# Mutating an antibody Fv against a DUF3298 and DUF4163 domain-containing protein

Target sequence: MTYNNNNIISVTQEQYRYSGGAHGNTTQTAHSFGTKTGDELLLGDLLAIPDNQISAKLTAEFQQLKNSDPRYSDIDLTAIASKLGANSPYYLTATGVCVFFNPYEVAYGAVGRVELIIPYTRTDLLVDVETLI

Starting Fv: VH: QVQLVQSGAEVKKPGASVKVSCKASGYTFTDYGITWVRQAPGQGLEWMGWIDKLYDLINYAQRLQGRVTMTTDTSTSTAYMELRSLRSDDTAVYYCARSGLIKERGERGWLDPWGQGTLVTVSS VL: DIQMTQSPSSLSASVGDRVTITCRASQSIIKFLNWYQQKPGKAPKLLISAASKLQSGVPSRFSGSGSGTDFTLTISSLQPDDFATYYCQQARRSSYTFGQGTKLEIK

Here is the predicted structure of the unmutated complex.
């Protein structure tokens, strides 16, 4: 899954890994780069909040998601808070920044990948991503 | 003319606190952040932290966490920096500066203009 | 925190010389690097933002370049008014750490 505007490209990669069950596990990695210089952009670069507040602010967004999306009613907010930071995985979509956790990182069972989309209209959370670089 | 005017020099004993003021004029105070920087005698510049009232954000340098408080009073266009539990190595000139907002990513974190500086001397 | 290292720590030069001062970041700061000039007894003055953007009122003999971890400030033809201490400062995210400074003295 990729995103490209004139300034930033976002690339995802999936990796299948078998670890002894009936099925393996597919994990996703994601990276985003400035198209002019090739510099990697971290989640913290896209957020309009200091690094030491990222976990608290984004955990609140995951709590809203837990409350509103039946798929995610059982996500583990403590695990989420402990893993969120400026280097947390994300990719860009047409409508927003997608912050994600791979299967089993923050939920049990067949929840799969846990994804939060922060719309580009959330100017309380995001910088102007199109003019960042 | 954009201007930042700081309070006068202070002499303090170890263990005391100091609160330095920084009065802004010539611009809309809430459109920019305020950054505090100190400079010990004969030494370089040390970033202390910033306050961005527009987004209700504050960030302190890690080595000053727990000892520093930065506040603003928008009705008087004044920023304040308070440093507690003073030690002799806190002797420095303390500057405030108008800073670009965190959301100004193309030219982020520039500091212009600076206040005139406030000498704080900590001695027994 | 991102550490900023300037080189050299001090430099002697003559009027008319071309001077370069370097600044190295401990990790990539992309182009989020500002340069300041400070004269004795005075507050610092912003010269360059975003690695290369010359501030209004700053003479065109000053220029900045670089991205990633390595940055330079160049004075193409040194003038008497340019003898000062120069600082770089990173601003990639929420901290604004400074280099240790480079003192430029008249030879």
């Amino acid at each position: 899954m990729t995103y490209n505007n004139n300034n930033i490209i976002s690339v995802t990669q999936e990796q299948y890994r078998y670890s002894g069950g009936a099925h393996g596990n597919t994990t996703q990695t994601a990276h985003s780069f400035g198209t002019k210089t090739g510099d990697e952009l971290l989640l913290g670069d896209l957020l309009a909040i200091p690094d030491n507040q990222i976990s608290a602010k984004l955990t609140a967004e995951f709590q809203q998601l837990k409350n509103s999306d039946p798929r995610y009613s059982d996500i583990d907010l403590t695990a989420i808070a402990s893993k969120l930071g400026a280097n947390s995985p994300y990719y860009l979509t047409a409508t927003g920044v997608c912050v994600f956790f791979n299967p089993y990182e923050v939920a049990y069972g067949a929840v799969g990948r846990v994804e939060l989309i922060i719309p580009y209209t959330r100017t309380d959370l995001l910088v102007d991503v199109e003019t960042l670089i | 003319q954009v201007q930042l005017v700081q309070s006068g020099a202070e002499v303090k004993k170890p263990g005391a606190s100091v609160k330095v003021s920084c009065k802004a004029s010539g611009y809309t105070f809430t459109d920019y952040g305020i950054t505090w920087v100190r400079q010990a005698p004969g030494q370089g510049l040390e970033w202390m932290g910033w306050i961005d009232k527009l987004y209700d954000l504050i960030n302190y340098a890690q080595r000053l966490q727990g000892r520093v408080t930065m506040t603003t009073d928008t009705s008087t266009s004044t920023a304040y920096m308070e440093l507690r539990s003073l030690r002799s190595d806190d002797t420095a000139v303390y500057y405030c500066a108008r800073s670009g907002l965190i959301k100004e990513r193309g030219e982020r974190g520039w500091l212009d203009p600076w206040g005139q500086g406030t000498l704080v001397t900590v001695s027994s | 925190d991102i550490q900023m290292t300037q080189s050299p720590s001090s430099l002697s030069a003559s009027v008319g010389d071309r001077v370069t001062i370097t600044c190295r970041a401990s990790q990539s700061i992309i182009k989020f690097l500002n340069w300041y000039q400070q004269k004795p007894g005075k507050a610092p003055k912003l010269l360059i933002s975003a690695a290369s953007k010359l501030q209004s009122g700053v003479p065109s003999r000053f220029s900045g370049s670089g991205s990633g971890t390595d940055f330079t400030l160049t004075i193409s033809s040194l003038q008497p008014d340019d003898f000062a201490t120069y600082y770089c400062q990173q601003a990639r995210r929420s901290s604004y750490t400074f280099g240790q400074g480079t003192k430029l003295e008249i030879k």

The target was a DUF3298 and DUF4163 domain-containing protein from Acetobacterium wieringae. All structures and binding effects described here came from computation rather than experiment. Antibody residues are marked VH or VL and numbered sequentially along each chain; unmarked residues belong to the target.

The site, formed by loops and helical segments, combined acidic residues (D39, E40, D45, D51) with a nonpolar stretch (A48, I49, P50) and loop residues between T123 and I133. In the starting model, VL faced the acidic residues, CDR-H2 lay against P50, and CDR-H3 reached A48, T123 and L132. Each design was made from, and compared with, the best one so far, called the baseline.

## Design 1: VH N59S and VL F32E

VH N59 rested against P50, while VL F32 grazed L132. With serine and glutamate in their places, predicted binding was much weaker, and no reliable pose emerged. Serine may have been too short to support P50, and glutamate may have been repelled by the acidic site. The starting Fv remained the baseline.

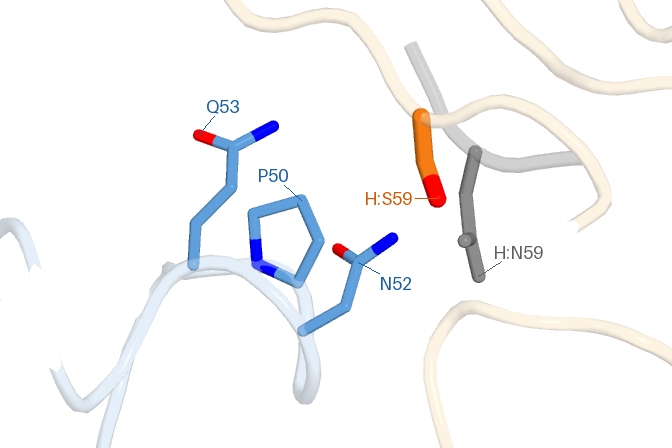
VH N59S beside P50, N52 and Q53, with the old side chain gray, the new one orange and target residues blue. Throughout, dashed lines are the polar contacts of just the one model drawn; a bond that most other predictions lack is treated as absent in the text.

## Design 2: VL S28R and VL R93T

VL S28 in CDR-L1 only brushed D39. VL R93 in CDR-L3 packed against G44 and D51 and formed salt bridges with D45 and D51. The mutations improved predicted binding, and this design became the baseline.

VL R28 formed a salt bridge with D39, VL T93 kept only a light contact with D51, and VH K103 gained a backbone-to-backbone hydrogen bond with D128. A positive charge may have been more useful beside D39 than next to VL R92, which already paired with D45, although neither mutation was tested alone.

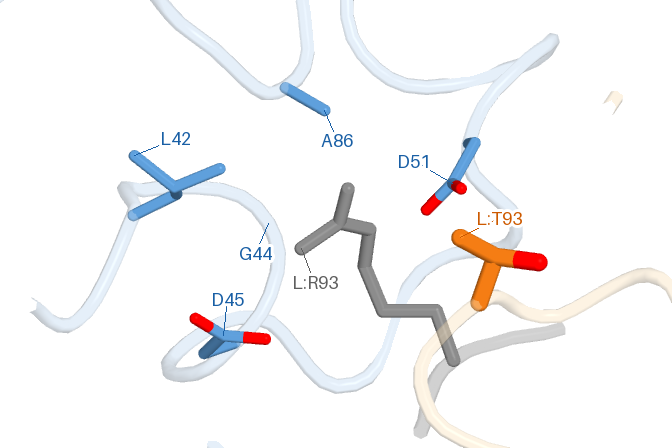
VL R93T with G44, D45 and D51.

## Design 3: VH R105K and VL T93V

In the baseline, VH R105 in CDR-H3 hydrogen-bonded to the G44 backbone and lay against L132, while VL T93 grazed D51. The design was predicted to bind more weakly and was set aside.

VH K105 merely brushed T131, and the bond between VH K103 and D128 disappeared. VL V93 touched D51 as lightly as threonine had. The likelier cause was therefore the lysine, which keeps the charge but lacks arginine's broad, hydrogen-bonding guanidinium group.

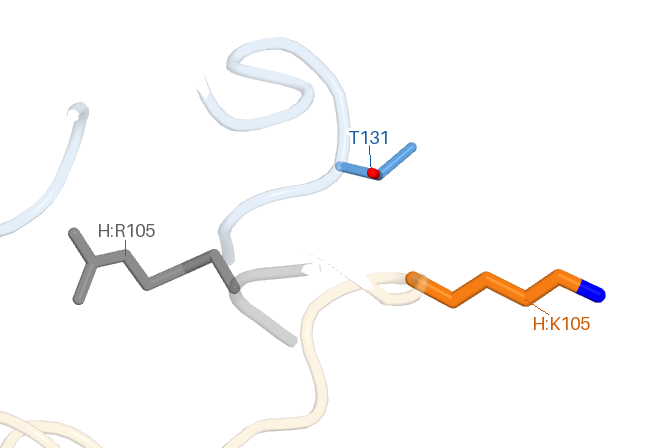
VH R105K near T131, with the old binder superimposed on the new pose.

## Design 4: VH I102F and VH G106N

Within CDR-H3, VH I102 covered A48, I49 and P50, and VH G106 scarcely reached T131. The pair of mutations was predicted to stabilize the complex and joined those of design 2 in the baseline.

VH F102 covered the same nonpolar stretch, perhaps more fully with its flat ring. VH N106 added a hydrogen bond to the T131 backbone, although VH K103 lost its bond to D128. Either mutation, or both, could have supplied the gain.

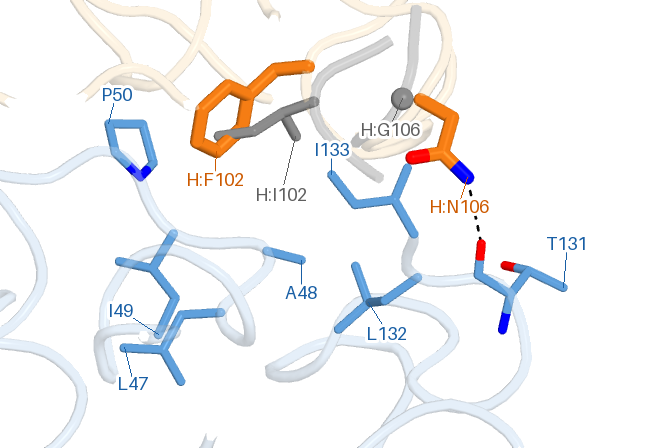
VH I102F and VH G106N with L47 to P50 and T131 to I133.

## Design 5: VL R28Y and VL S94I

VL R28 paired with D39, while VL S94 sat against P50 and hydrogen-bonded to the D51 backbone. Predicted binding fell sharply, leaving design 4 as the baseline. The Fv could not be placed reliably, plausibly because tyrosine cannot form a salt bridge and isoleucine replaces a small polar side chain with a bulky one.

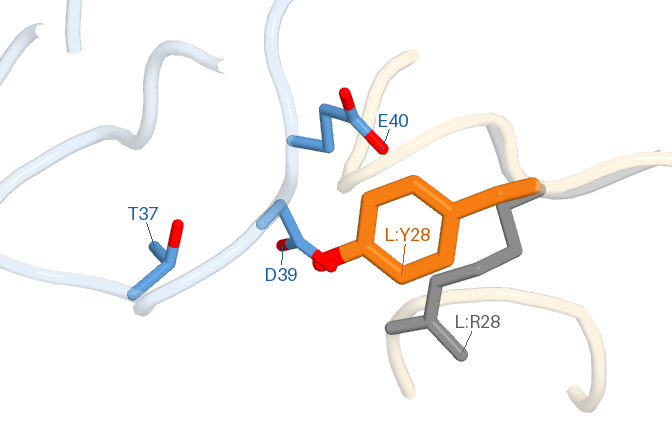
VL R28Y near T37, D39 and E40, superimposed on the baseline pose.

## Design 6: VH L57Y and VL R92V

VH L57 lightly touched A48 and P50. VL R92 made a hydrogen bond to the E40 backbone and a salt bridge with D45. This design was predicted to bind far more weakly, and its pose was uncertain. Valine's side chain can make neither polar interaction, a likely cause, though the tyrosine may have contributed.

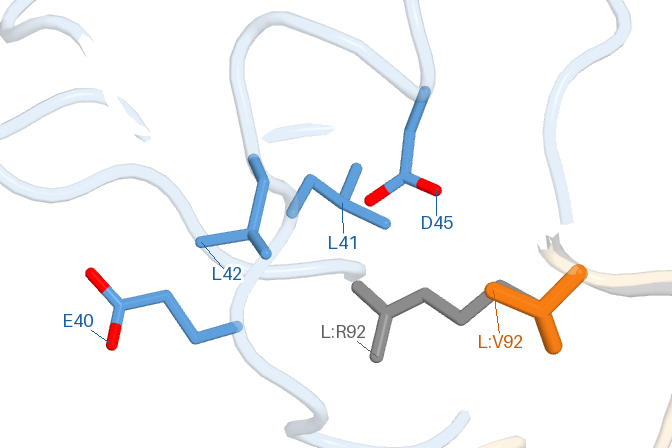
VL R92V near E40, L42 and D45, overlaid on the baseline pose.

## Design 7: VH F102L and VH N106R

VH F102 lay across A48 to P50, and VH N106 bonded to the T131 backbone. Replacing them greatly reduced predicted binding and left no dependable pose. Leucine may have fitted the nonpolar stretch poorly, or arginine may have been too long for the space beside T131.

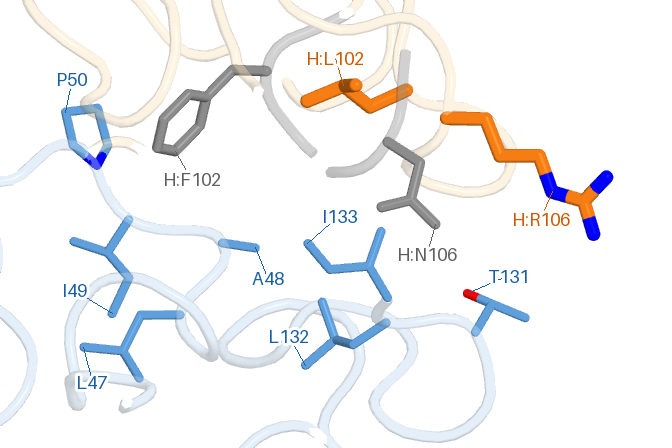
VH F102L and VH N106R near A48 to P50 and T131, overlaid on the baseline pose.

## Design 8: VH F102L and VL S94K

VH F102 and VL S94 both contacted P50, and the serine also bonded to the D51 backbone. Predicted binding was far weaker, with no well-defined complex. Disturbing the packing around P50 from both chains probably outweighed any attraction between lysine and the acidic surface.

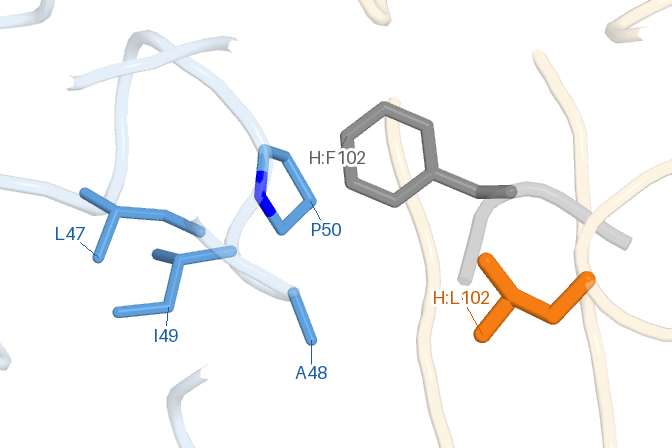
VH F102L beside L47 to P50, superimposed on the baseline pose.

## Design 9: VH F102Y and VL I30G

VH F102 covered A48 to P50, while VL I30 leaned on D39. The mutations were predicted to destabilize the complex severely, and the pose was unresolved. Tyrosine may have brought a hydroxyl into nonpolar surroundings, while glycine removed a packing side chain and may have loosened CDR-L1.

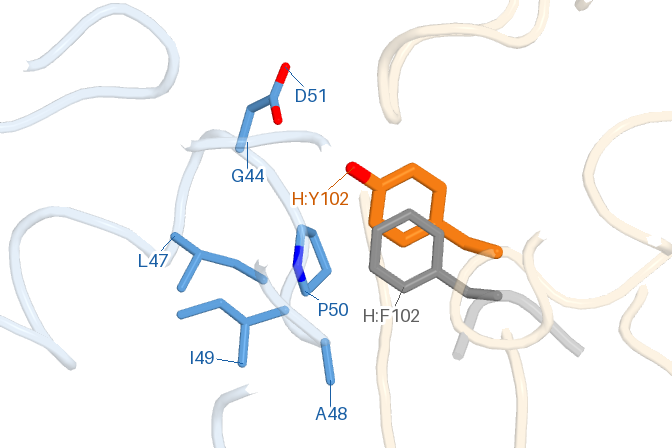
VH F102Y with G44 and L47 to D51.

## Design 10: VL R28F and VL R92E

VL R28 and VL R92 formed salt bridges with D39 and D45, respectively. Predicted binding was greatly reduced, and no trustworthy pose was found. Removing both positive charges and adding a negative one probably turned attraction to this acidic patch into repulsion.

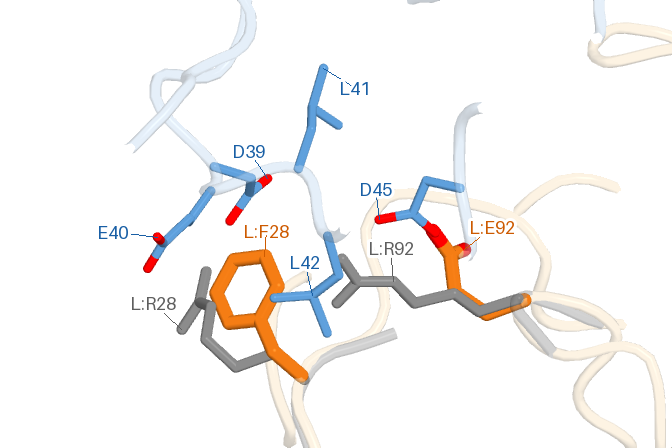
VL R28F and VL R92E near D39, E40 and D45, overlaid on the baseline pose.

## Design 11: VH I58R and VL S94N

The backbone of VH I58 in CDR-H2 hydrogen-bonded to Q53, and VL S94 engaged P50 and D51. Much weaker binding was predicted.

The Fv shifted, leaving VH R58 without a stable contact and VL N94 just touching D51. VH Y55 now met P50 and Q53, and VH L57 met N52, but VH W50 and VH N59 left P50, and VH K103 lost its bond to T123. The new contacts apparently did not compensate.

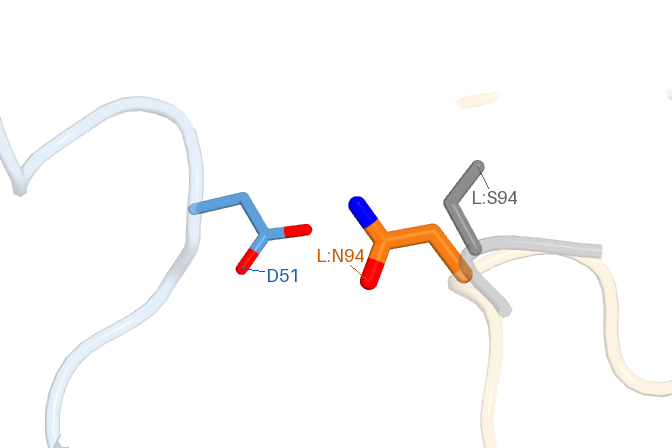
VL S94N near D51, with the old binder superimposed on the new pose.

## Design 12: VH I58P and VH R108W

VH I58 bonded to Q53 through its backbone, while VH R108 skimmed L47 and V127. Predicted binding dropped steeply.

In an altered pose, VH P58 grazed N52 and VH W108 found no lasting partner. VH Y55 gained contacts with A48, P50 and Q53, but VH N59 left P50 and VH K103 left T123. Proline restricts the backbone and lacks an amide hydrogen, so it may have distorted CDR-H2; the bulky tryptophan could also have contributed.

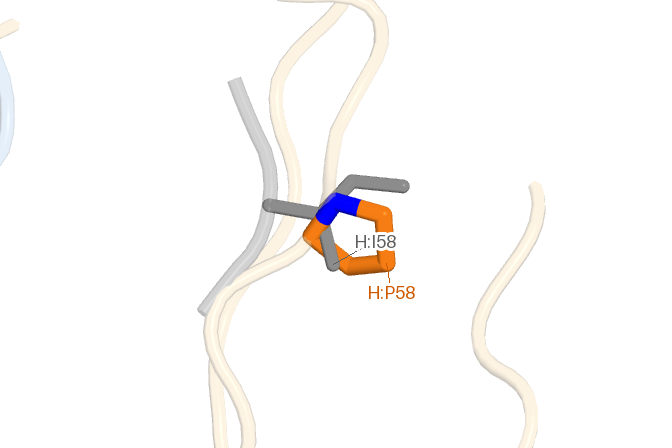
VH I58P, with the old binder superimposed on the new pose and no target residue near enough to draw.

## Design 13: VH F102Y and VL F32N

VH F102 rested on A48 to P50, whereas VL F32 had no consistent target contact. The design was predicted to bind much more weakly. The Fv moved, and neither new residue held a contact. As in design 9, the hydroxyl may have been unwelcome, but a second mutation again clouded the comparison.

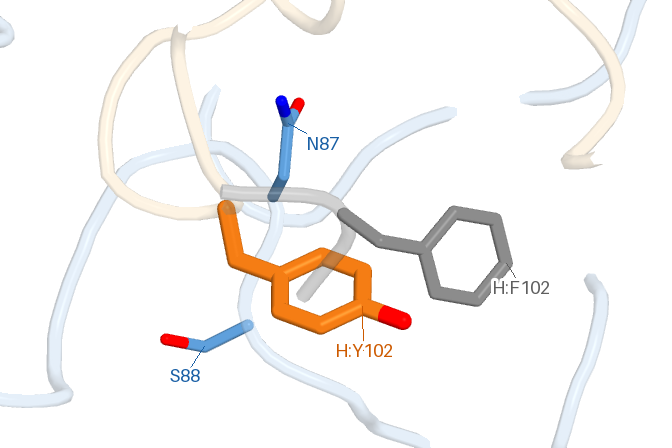
VH F102Y with N87 and S88, the old binder overlaid on the new pose.

## Design 14: VH N59R and VH N106I

VH N59 touched P50, and VH N106 bonded to the T131 backbone. Predicted binding was far weaker, without a reliable pose. Arginine may have crowded P50, and isoleucine's side chain offered no hydrogen-bonding group to T131.

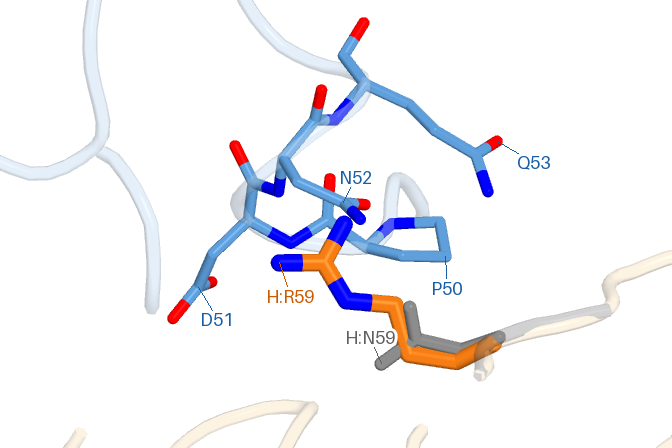
VH N59R beside P50 to Q53, superimposed on the baseline pose.

## Design 15: VH N106I and VL R92Y

VH N106 and VL R92 hydrogen-bonded to the backbone at T131 and E40, respectively, and the arginine also paired with D45. Strong destabilization was predicted, and the binding geometry was uncertain. The mutations probably removed polar anchors from separate parts of the site at once.

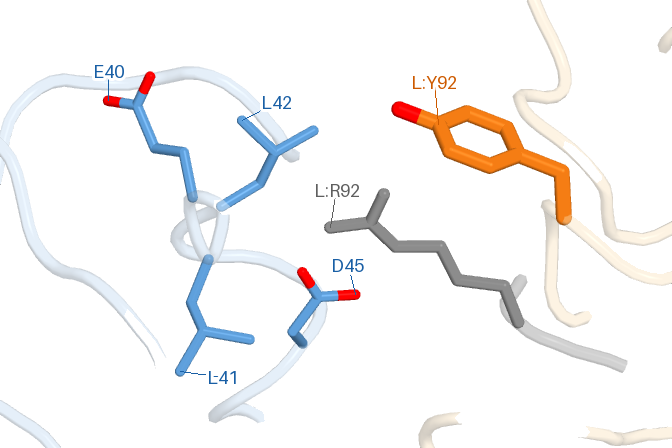
VL R92Y with E40, L41, L42 and D45.

## Design 16: VH K103I and VH N106S

VH K103 lay against A48 and T123 and bonded to the T123 backbone, while VH N106 bonded to that of T131. Predicted binding was sharply reduced, with no convincing pose. Isoleucine lacks lysine's amino group and serine is shorter than asparagine, so CDR-H3 may have lost its hold on these loop residues.

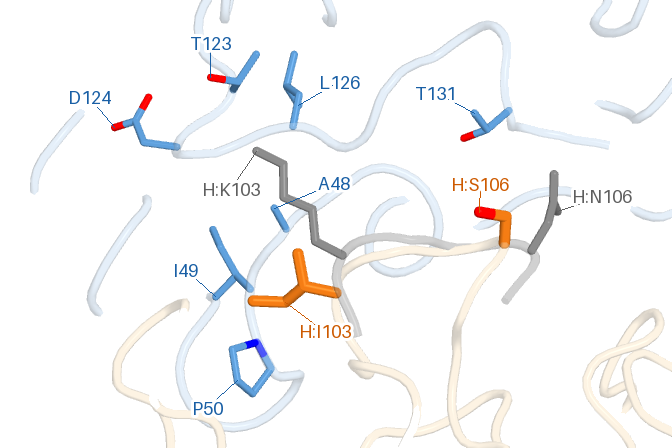
VH K103I and VH N106S with A48, T123, L126 and T131.

## Design 17: VL F32Q and VL R92T

VL F32 made no persistent target contact, while VL R92 engaged E40 and D45. Predicted binding was much weaker. VL Q32 likewise found no partner, and VL T92 only brushed D45. Losing the arginine's salt bridge and hydrogen bond was the likeliest cause, consistent with the valine, glutamate and tyrosine designs.

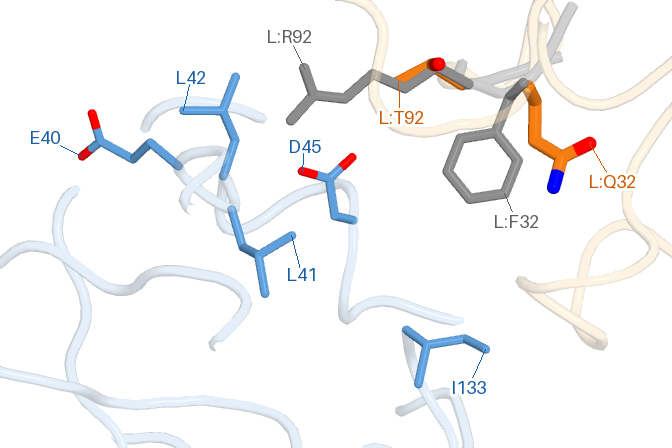
VL R92T and VL F32Q with E40, L42, D45 and I133.

## The final design: VH I102F, VH G106N, VL S28R and VL R93T

Design 4 was the best overall. It had a confidently modelled interface and was predicted to bind far more tightly than the starting Fv.

Final Fv: VH: QVQLVQSGAEVKKPGASVKVSCKASGYTFTDYGITWVRQAPGQGLEWMGWIDKLYDLINYAQRLQGRVTMTTDTSTSTAYMELRSLRSDDTAVYYCARSGLFKERNERGWLDPWGQGTLVTVSS VL: DIQMTQSPSSLSASVGDRVTITCRASQRIIKFLNWYQQKPGKAPKLLISAASKLQSGVPSRFSGSGSGTDFTLTISSLQPDDFATYYCQQARTSSYTFGQGTKLEIK

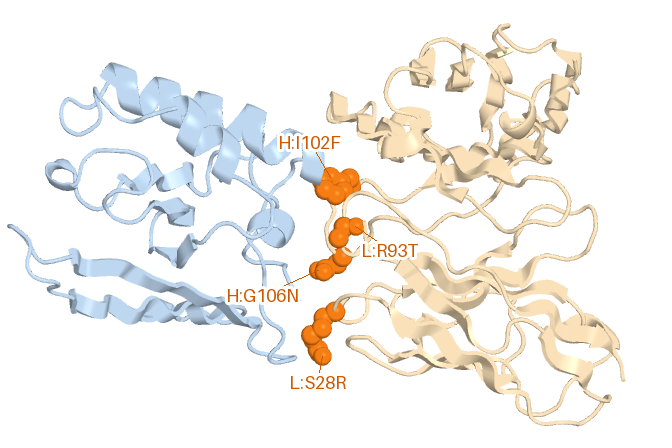
The final complex, with the target pale blue, the Fv pale orange and the mutated side chains as orange spheres.

## What this target wants from a binder

The predictions favored arginine at VL 28 and VL 92, opposite D39 and D45, supported by VL I30 against D39 and VH R105 against D45 and L132. Placement seemed to matter more than charge alone, since the salt bridges of VL R93 could be given up in a design with stronger predicted binding.

Around P50, they favored a nonpolar ring at VH 102, packing from VH W50 and VH N59, and a small polar serine at VL 94. Hydrogen bonds completed the interface: VH K103 and VH N106 reached the target backbone at T123 and T131, and the VH I58 backbone met Q53.

The predictions disfavored designs that replaced VL R92, enlarged VL S94, put leucine or tyrosine at VH 102, or disturbed the hydrogen-bonding residues of CDR-H2 and CDR-H3. Because every design changed two residues together, these preferences for single positions remain inferences.